# Mutational analysis of a minibinder against an Aminiphilus histidine triad protein

The target was a histidine triad nucleotide-binding protein from Aminiphilus, or possibly one domain of it: MNEMCLFCGICRGAVAAQVIRQDEWTVSFRDINPVAPGHVLVVPRKHVPSAAQCDDPEMWGHLMCAVVETARAVGFEERGYRLVVNCGEEACQTIPHLHVHLLSGRRFSWPPG

The starting design was a 91-residue minibinder: NREPLSEEELRRIAREAIEKLLELYGLELKSGELYLVRMEEYDYYVFIFKFTDKDGNKRAFMGHINERSGAAAAMEISYEYAEKLVALALQ

This is the structural model for those sequences.
Amino acid sequence: MNEMCLFCGICRGAVAAQVIRQDEWTVSFRDINPVAPGHVLVVPRKHVPSAAQCDDPEMWGHLMCAVVETARAVGFEERGYRLVVNCGEEACQTIPHLHVHLLSGRRFSWPPG
Amino acid sequence: NREPLSEEELRRIAREAIEKLLELYGLELKSGELYLVRMEEYDYYVFIFKFTDKDGNKRAFMGHINERSGAAAAMEISYEYAEKLVALALQ
């Protein structure tokens, strides 16, 4: 359902977003409703509905490398950052397109959730 | 398993998401139309909201709502893209 996916739309340029970085495999953009002072999303261009449906180690590599490069580009390295991938309803996945939350800019609680 | 939300509840959630975006962008509505589309394959709904702001500009929002939890996210899309999506949904 690429036509009815917000994140596919962002990757194609059909949906406006504050894109920070992109490459052949991924797009990184600012979350419109941030939950931290720094909140960026990193998504595959390919429509992968969830982490549970991504068994391609190379795609995971592209995502994680993009996250690290994006964190560097936006200046999150010194304070540190947290990566969150939500998978499924109880983990609060709302968009059915795999995405990594890159969060920074405040002290985060431990444990998560 | 949890039961899916009613259409009435889904429309309420969509309106709440729309109001948050309007506030975020500092927009006021003149008129609007809300379309709700079920995505059976993925257990969620898409909503599309086409509207005219008080300055006469045509704009649109698109969002996703989990059919059981009601967790929602929405973003602005182009009015032309929204018209394409609505046409597809009504076929």
């Amino acid at each position: 359902m690429n036509e009815m996916c917000l994140f596919c739309g962002i990757c194609r340029g059909a949906v406006a977003a504050q894109v920070i970085r992109q490459d052949e495999w991924t797009v990184s953009f600012r979350d419109i409703n941030p939950v931290a002072p720094g909140h960026v999303l990193v998504v595959p261009r390919k429509h992968v509905p969830s982490a549970a449906q991504c068994d391609d180690p190379e795609m995971w590599g592209h995502l994680m490398c993009a996250v690290v490069e994006t964190a560097r580009a936006v200046g999150f390295e010194e304070r540190g950052y947290r990566l969150v991938v939500n998978c499924g309803e109880e983990a609060c996945q709302t968009i059915p397109h795999l995405h990594v939350h890159l969060l920074s800019g405040r002290r985060f609680s431990w444990p998560p959730g | 398993n949890r039961e899916p939300l009613s259409e009435e509840e889904l429309r309420r959630i969509a309106r709440e998401a729309i109001e948050k975006l309007l506030e975020l962008y500092g927009l006021e509505l003149k008129s609007g139309e809300l379309y709700l589309v079920r995505m059976e394959e993925y257990d969620y709904y898409v909503f599309i909201f086409k509207f005219t702001d008080k300055d006469g500009n045509k704009r649109a929002f698109m969002g996703h709502i989990n059919e059981r939890s009601g967790a929602a996210a929405a973003m602005e899309i182009s009015y032309e893209y929204a018209e394409k999506l609505v046409a597809l949904a009504l076929q």

The site comprised the target's N-terminal region (including E3, M4, C5, L6, R12 and V15), loop residues I32 and P49, and the stretch from E89 to P96. The binder covered it with a β-sheet, adjoining loops and parts of both helices.

All structures were modelled, and computation rather than experiment decided whether a mutation strengthened, weakened or maintained binding. Each mutant of the binder was compared with the parent sequence, the best design up to that point.

## N66M

Binder N66, on strand 3, had no stable target contact. The mutant scored level with the parent sequence. Methionine reached target T94 and P96, and binder Y44 gained a hydrogen bond to the backbone of target M4, but these additions brought no predicted benefit.

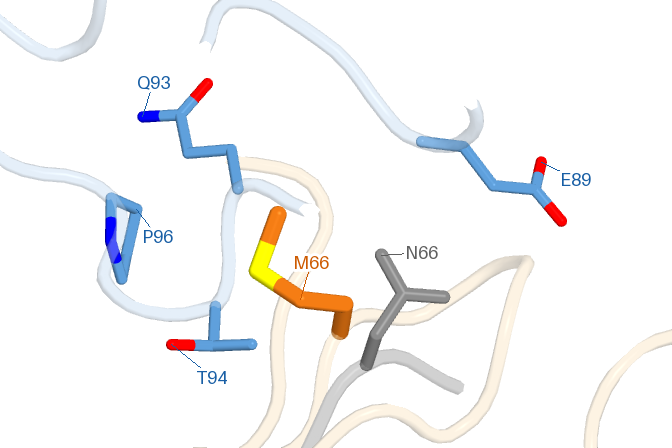
N66M near target E89, Q93, T94 and P96, with the old side chain gray, the new one orange and target residues blue. Here and below, any dashes link polar atoms that lie close in one sampled model; the text follows the consensus of the predictions, so the two can differ.

## Y42T/V46Y

Binder Y42, in a loop, rested against target M1 and P49, and V46, on strand 2, against target M4. The pair was computed to be neutral. T42 lost contact, while Y46 stayed on M4. Gains elsewhere, including a hydrogen bond from binder Y44 to the backbone of target Q93, may have offset the loss.

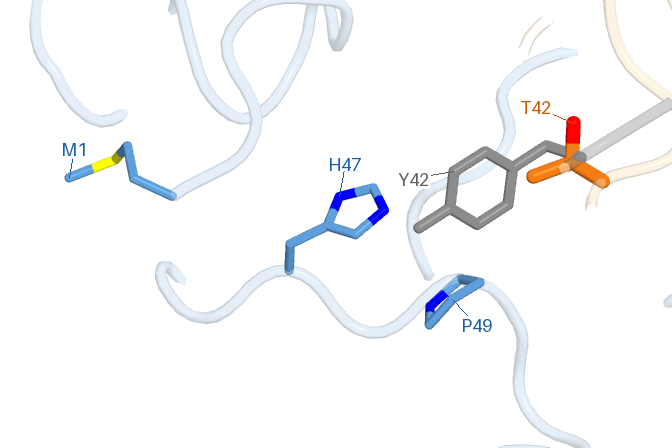
Y42T beside target M1, H47 and P49.

## L85Y/A89S

On binder helix 2, L85 packed against target E3 and M4, and A89 grazed M4. This mutant scored below the parent sequence. Y85 kept the packing and hydrogen-bonded to target R12 and the E3 backbone, but S89 made no stable contact and binder L88 left E3. Greater polarity may have suited this patch poorly, although neither mutation was tested alone.

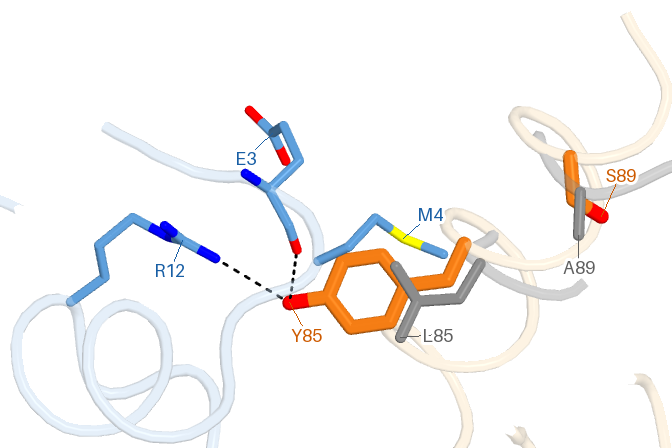
L85Y/A89S with target E3, M4 and R12.

## R2F

Binder R2, in the N-terminal loop, only brushed target E89. Phenylalanine left the computed ranking essentially unchanged. It had no lasting target contact, suggesting that the arginine's charge had contributed little.

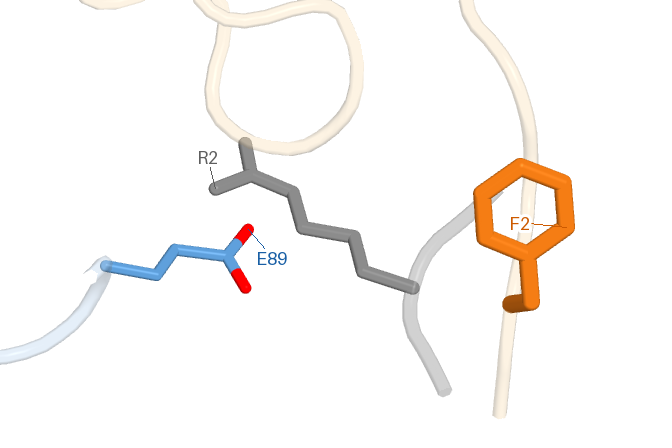
R2F near target E89.

## Y44D

Binder Y44, on strand 2, lay against target P96. The mutation was computed to be strongly favorable, and the mutant became the parent sequence. Aspartate retained the contact, and binder Y42 now also packed on P96. Removing the bulky ring may have allowed a closer fit around the proline. No salt bridge appeared to suggest a role for the charge.

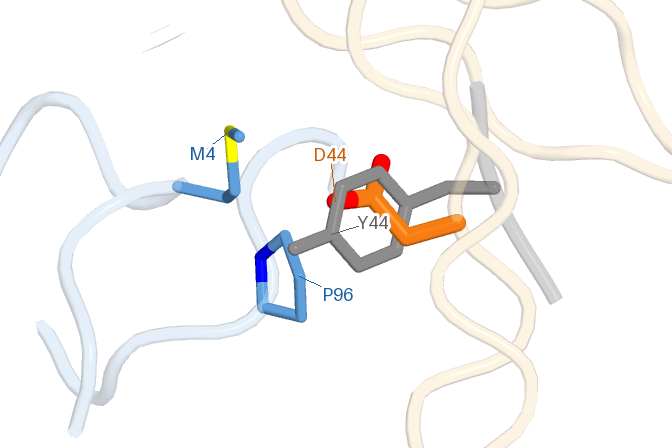
Y44D with target M4 and P96.

## L24M

Binder L24, on helix 1, had touched target I32 in the starting design but no longer did so consistently. L24M scored above the parent sequence and was carried forward. The longer, flexible methionine just reached target I32 and N33, a contact too light to explain the gain with confidence.

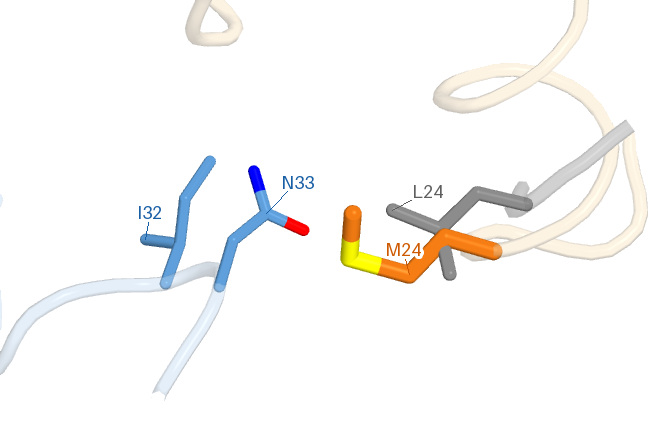
L24M beside target I32 and N33.

## S69Y

Binder S69, in a loop, sat against target E89. Tyrosine here was computed to be unfavorable. It kept E89 and reached target C92, while the contact with target T94 passed from binder A71 to A73. The large ring may have displaced the loop.

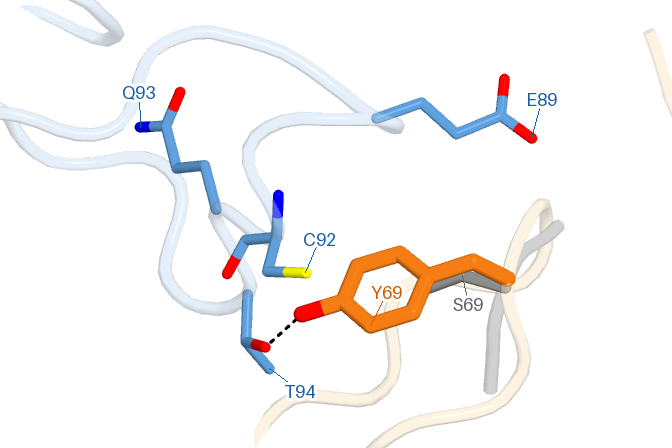
S69Y with target E89, C92, Q93 and T94.

## S6P/E76R

Binder S6, in a loop, had no stable target contact, and E76, on strand 4, skimmed target V15. The double mutant scored above the parent sequence and replaced it. Neither position gained contacts, but binder K84 formed a salt bridge with target E3. Loop stiffening by proline or the charge reversal could have helped indirectly, and their contributions were not separated.

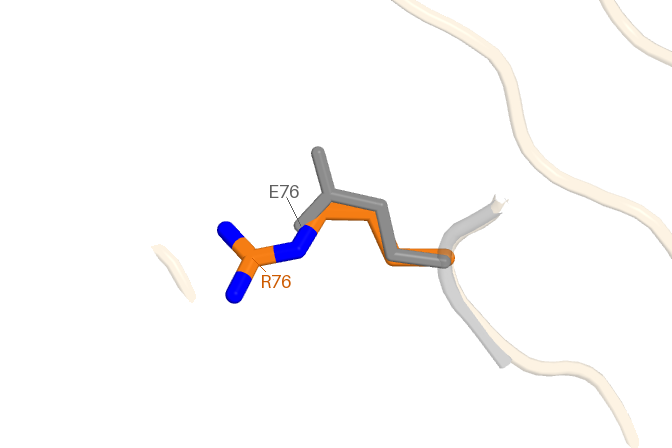
E76R, with no target residue near enough to be drawn.

## M39Y

Binder M39, on strand 1, packed against target M4. The mutant fell below the parent sequence. Tyrosine abandoned M4 to pack against and hydrogen-bond with target N2, which was probably a poor exchange for nonpolar contact with the methionine.

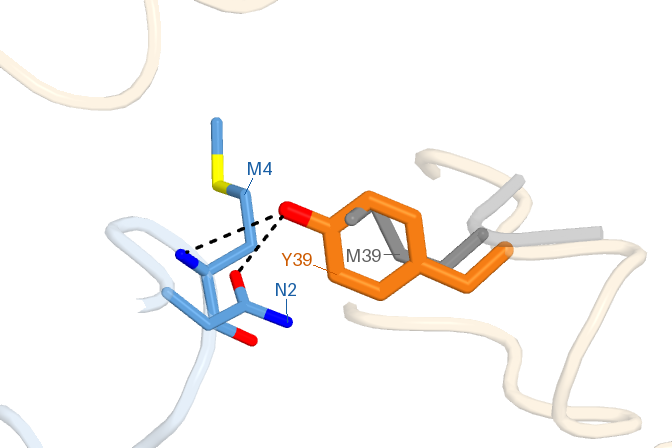
M39Y with target N2 and M4.

## M39I

Binder M39, still on target M4, was next changed to isoleucine. This was computed to be neutral, and methionine was retained. Isoleucine stayed on M4, consistent with a preference for aliphatic packing there. The bridge between binder K84 and target E3 vanished without evident cost.

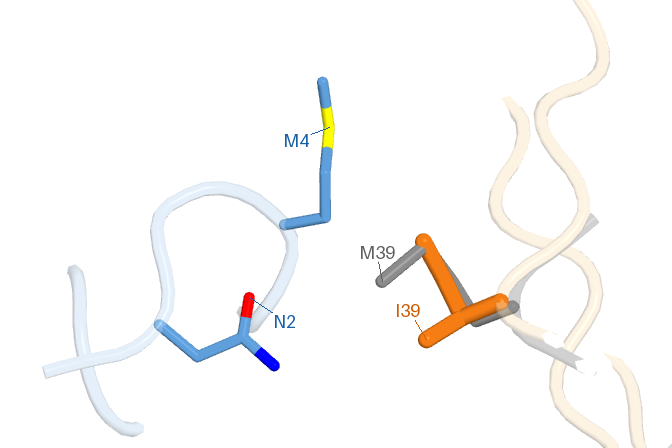
M39I with target N2 and M4.

## A73W

Binder A73, on strand 4, touched target I95. The tryptophan mutant scored about the same as the parent sequence. Its ring spread across target L6, F7, D31, I32 and I95 and hydrogen-bonded to D31. However, binder M62 lost target C5 and binder H64 lost target P96, so the new packing may have come at the expense of the old.

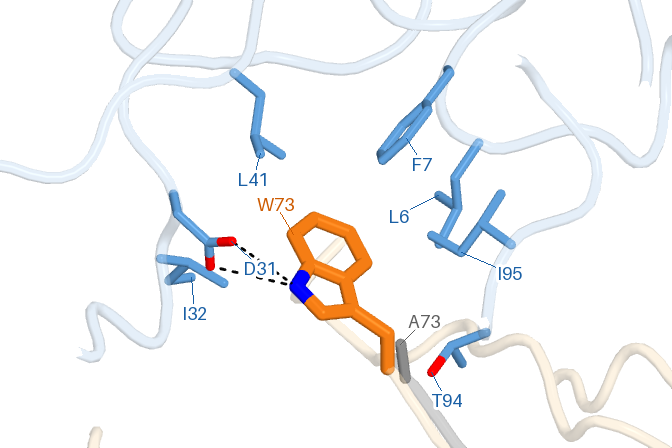
A73W among target L6, F7, D31, I32 and I95.

## R76M

Binder R76 made only glancing contact with target V15. Methionine made no appreciable computed difference and touched V15 just as lightly. A positive charge here therefore seemed unnecessary, though arginine was kept.

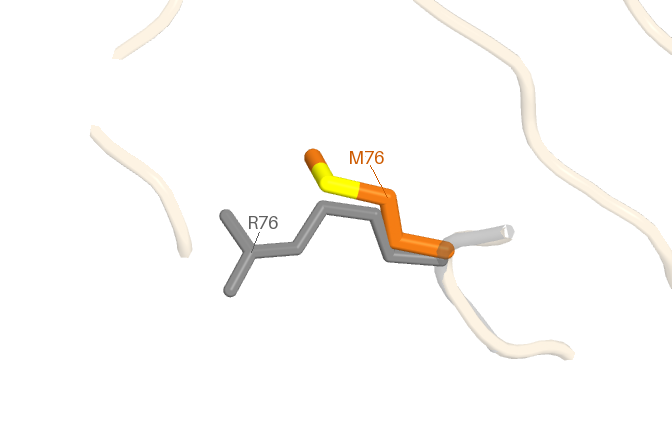
R76M, with no target residue within drawing range.

## M62W

Binder M62, on strand 3, lay across target M4, C5 and L6. Its replacement was computed to be strongly unfavorable. Tryptophan kept these contacts and added target V15, while the bridge from binder K84 to target E3 broke. Since M39I had tolerated that loss, a likelier cause was a rigid ring crowding the center of the interface.

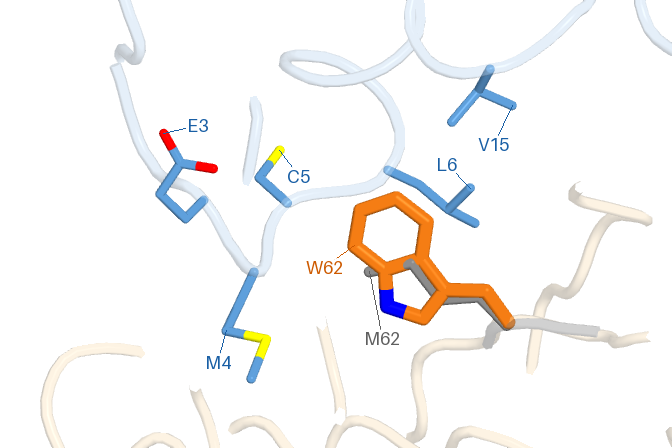
M62W against target E3, M4, C5, L6 and V15.

## I48N/A74I

Binder I48, on strand 2, grazed target M4, and A74, on strand 4, grazed target L6 and I32. The mutant scored far below the parent sequence. N48 had no stable contact, I74 brushed only I32, and binder L88 lost M4. These modest shifts hardly explained the drop, and either a polar residue at 48 or bulk at 74 may have disturbed the binder's own packing.

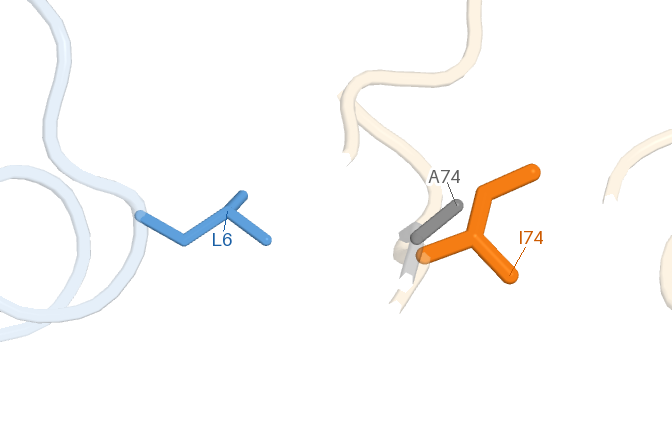
A74I near target L6.

## Y25D/L85K

Binder Y25, on helix 1, by now lacked stable target contact, whereas L85 packed on target E3 and M4. Together the mutations were computed to be highly unfavorable. K85 formed a salt bridge and a backbone hydrogen bond with E3, but lay near the like charge of target R12, and binder K84 lost its bridge. D25 stayed off the target. Repulsion at 85 or a destabilized helix 1 could each have been responsible.

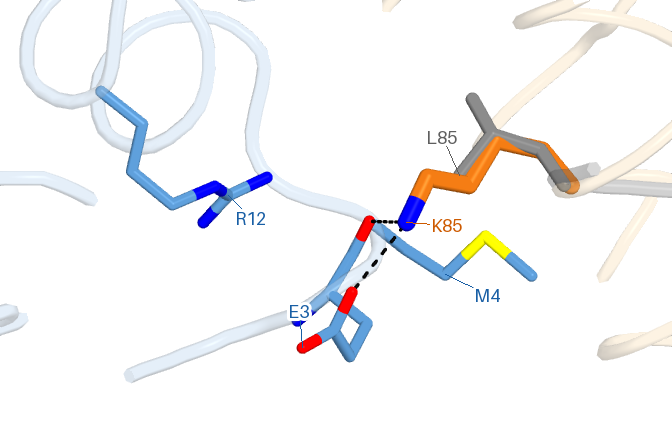
L85K with target E3, M4 and R12.

## I48F/A74F

Binder I48 and A74, in light contact with target M4 and with target L6 and I32 respectively, both became phenylalanine. The result scored below the parent sequence. F48 packed on M4 and F74 stayed marginal, while binder V46, M62 and H64 lost target M4, C5 and P96, respectively. The added bulk may have shifted the sheet.

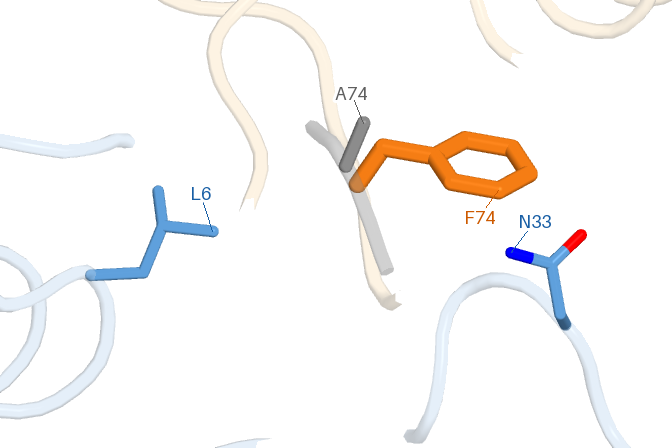
A74F near target L6 and N33.

## H64W

Binder H64, on strand 3, packed against target C5, L6, I95 and P96 and hydrogen-bonded to the L6 backbone. H64W was computed to be unfavorable. Tryptophan lay on target T94, I95 and P96, giving up C5, L6 and the hydrogen bond. New hydrogen bonds elsewhere, to target H47 and A16, did not compensate, suggesting that the compact histidine mattered as a link between the two sides of the site.

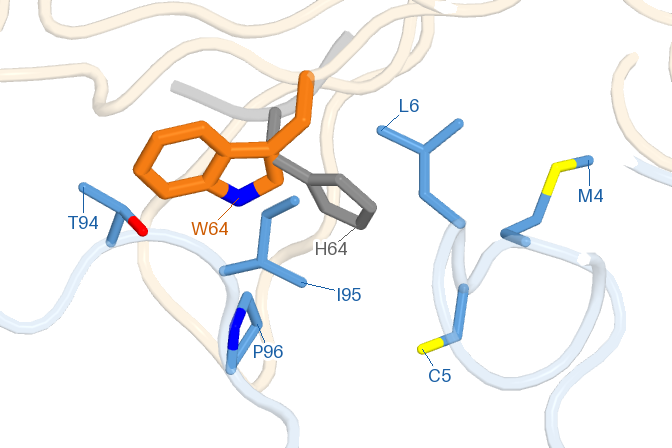
H64W between target M4, C5 and L6 and target T94, I95 and P96.

## A72G

Binder A72, on strand 4, lightly touched target T94. Glycine scored below the parent sequence. The faint contact persisted, while binder L88 lost target M4 and binder Y81 gained a hydrogen bond to the backbone of target E3. Glycine's flexibility may have loosened the strand.

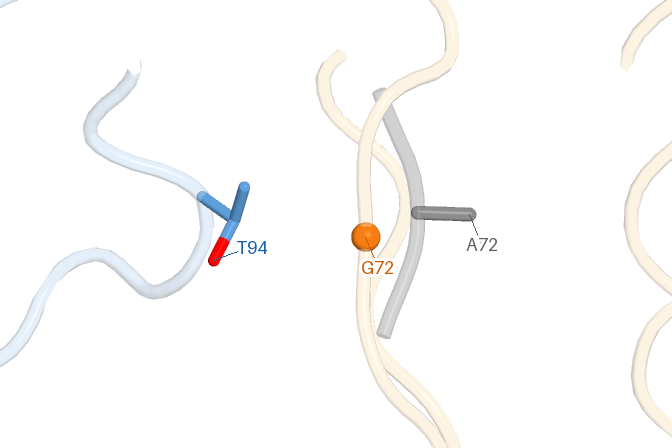
A72G near target T94.

## The final design and the requirements of the site

The best design combined S6P, L24M, Y44D and E76R: NREPLPEEELRRIAREAIEKLLEMYGLELKSGELYLVRMEEYDDYVFIFKFTDKDGNKRAFMGHINERSGAAAAMRISYEYAEKLVALALQ

It scored far above the starting design, with a confidently predicted interface.

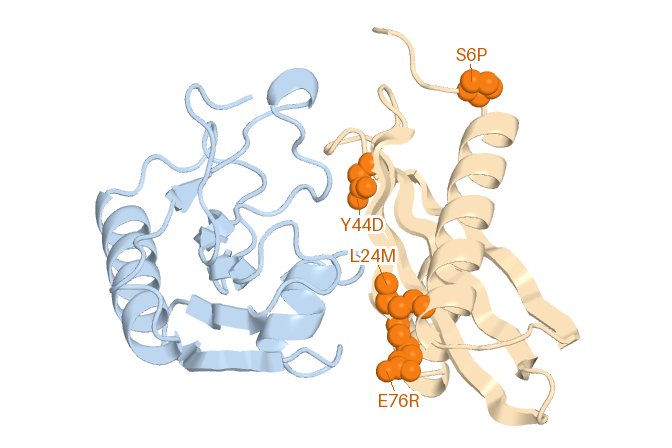
The final complex, with the target pale blue, the binder pale orange and side chains that differ from the start as orange spheres.

The predictions favored a close-fitting, largely aliphatic surface around target M4, C5 and L6, supplied by binder M39 (or isoleucine), V46, M62, M75, L85 and L88. Histidine was preferred to tryptophan at binder 64, where it bonded to the target L6 backbone and also reached I95 and P96. Beside target P96, aspartate at binder 44 was strongly preferred to tyrosine, with binder Y42 sharing the proline. At the margins, methionine was favored at binder 24, binder Y81 hydrogen-bonded to target R12, and the salt bridge from binder K84 to target E3 appeared dispensable.

The predictions disfavored the large aromatic residues tried at binder 39, 62, 64 and 69, as well as glycine at 72. Evidence from paired mutations also argued, less firmly, for keeping binder I48, A74 and L85. Overall, they favored preserving the fit around target M4 to L6 and P96 over adding contacts with larger side chains.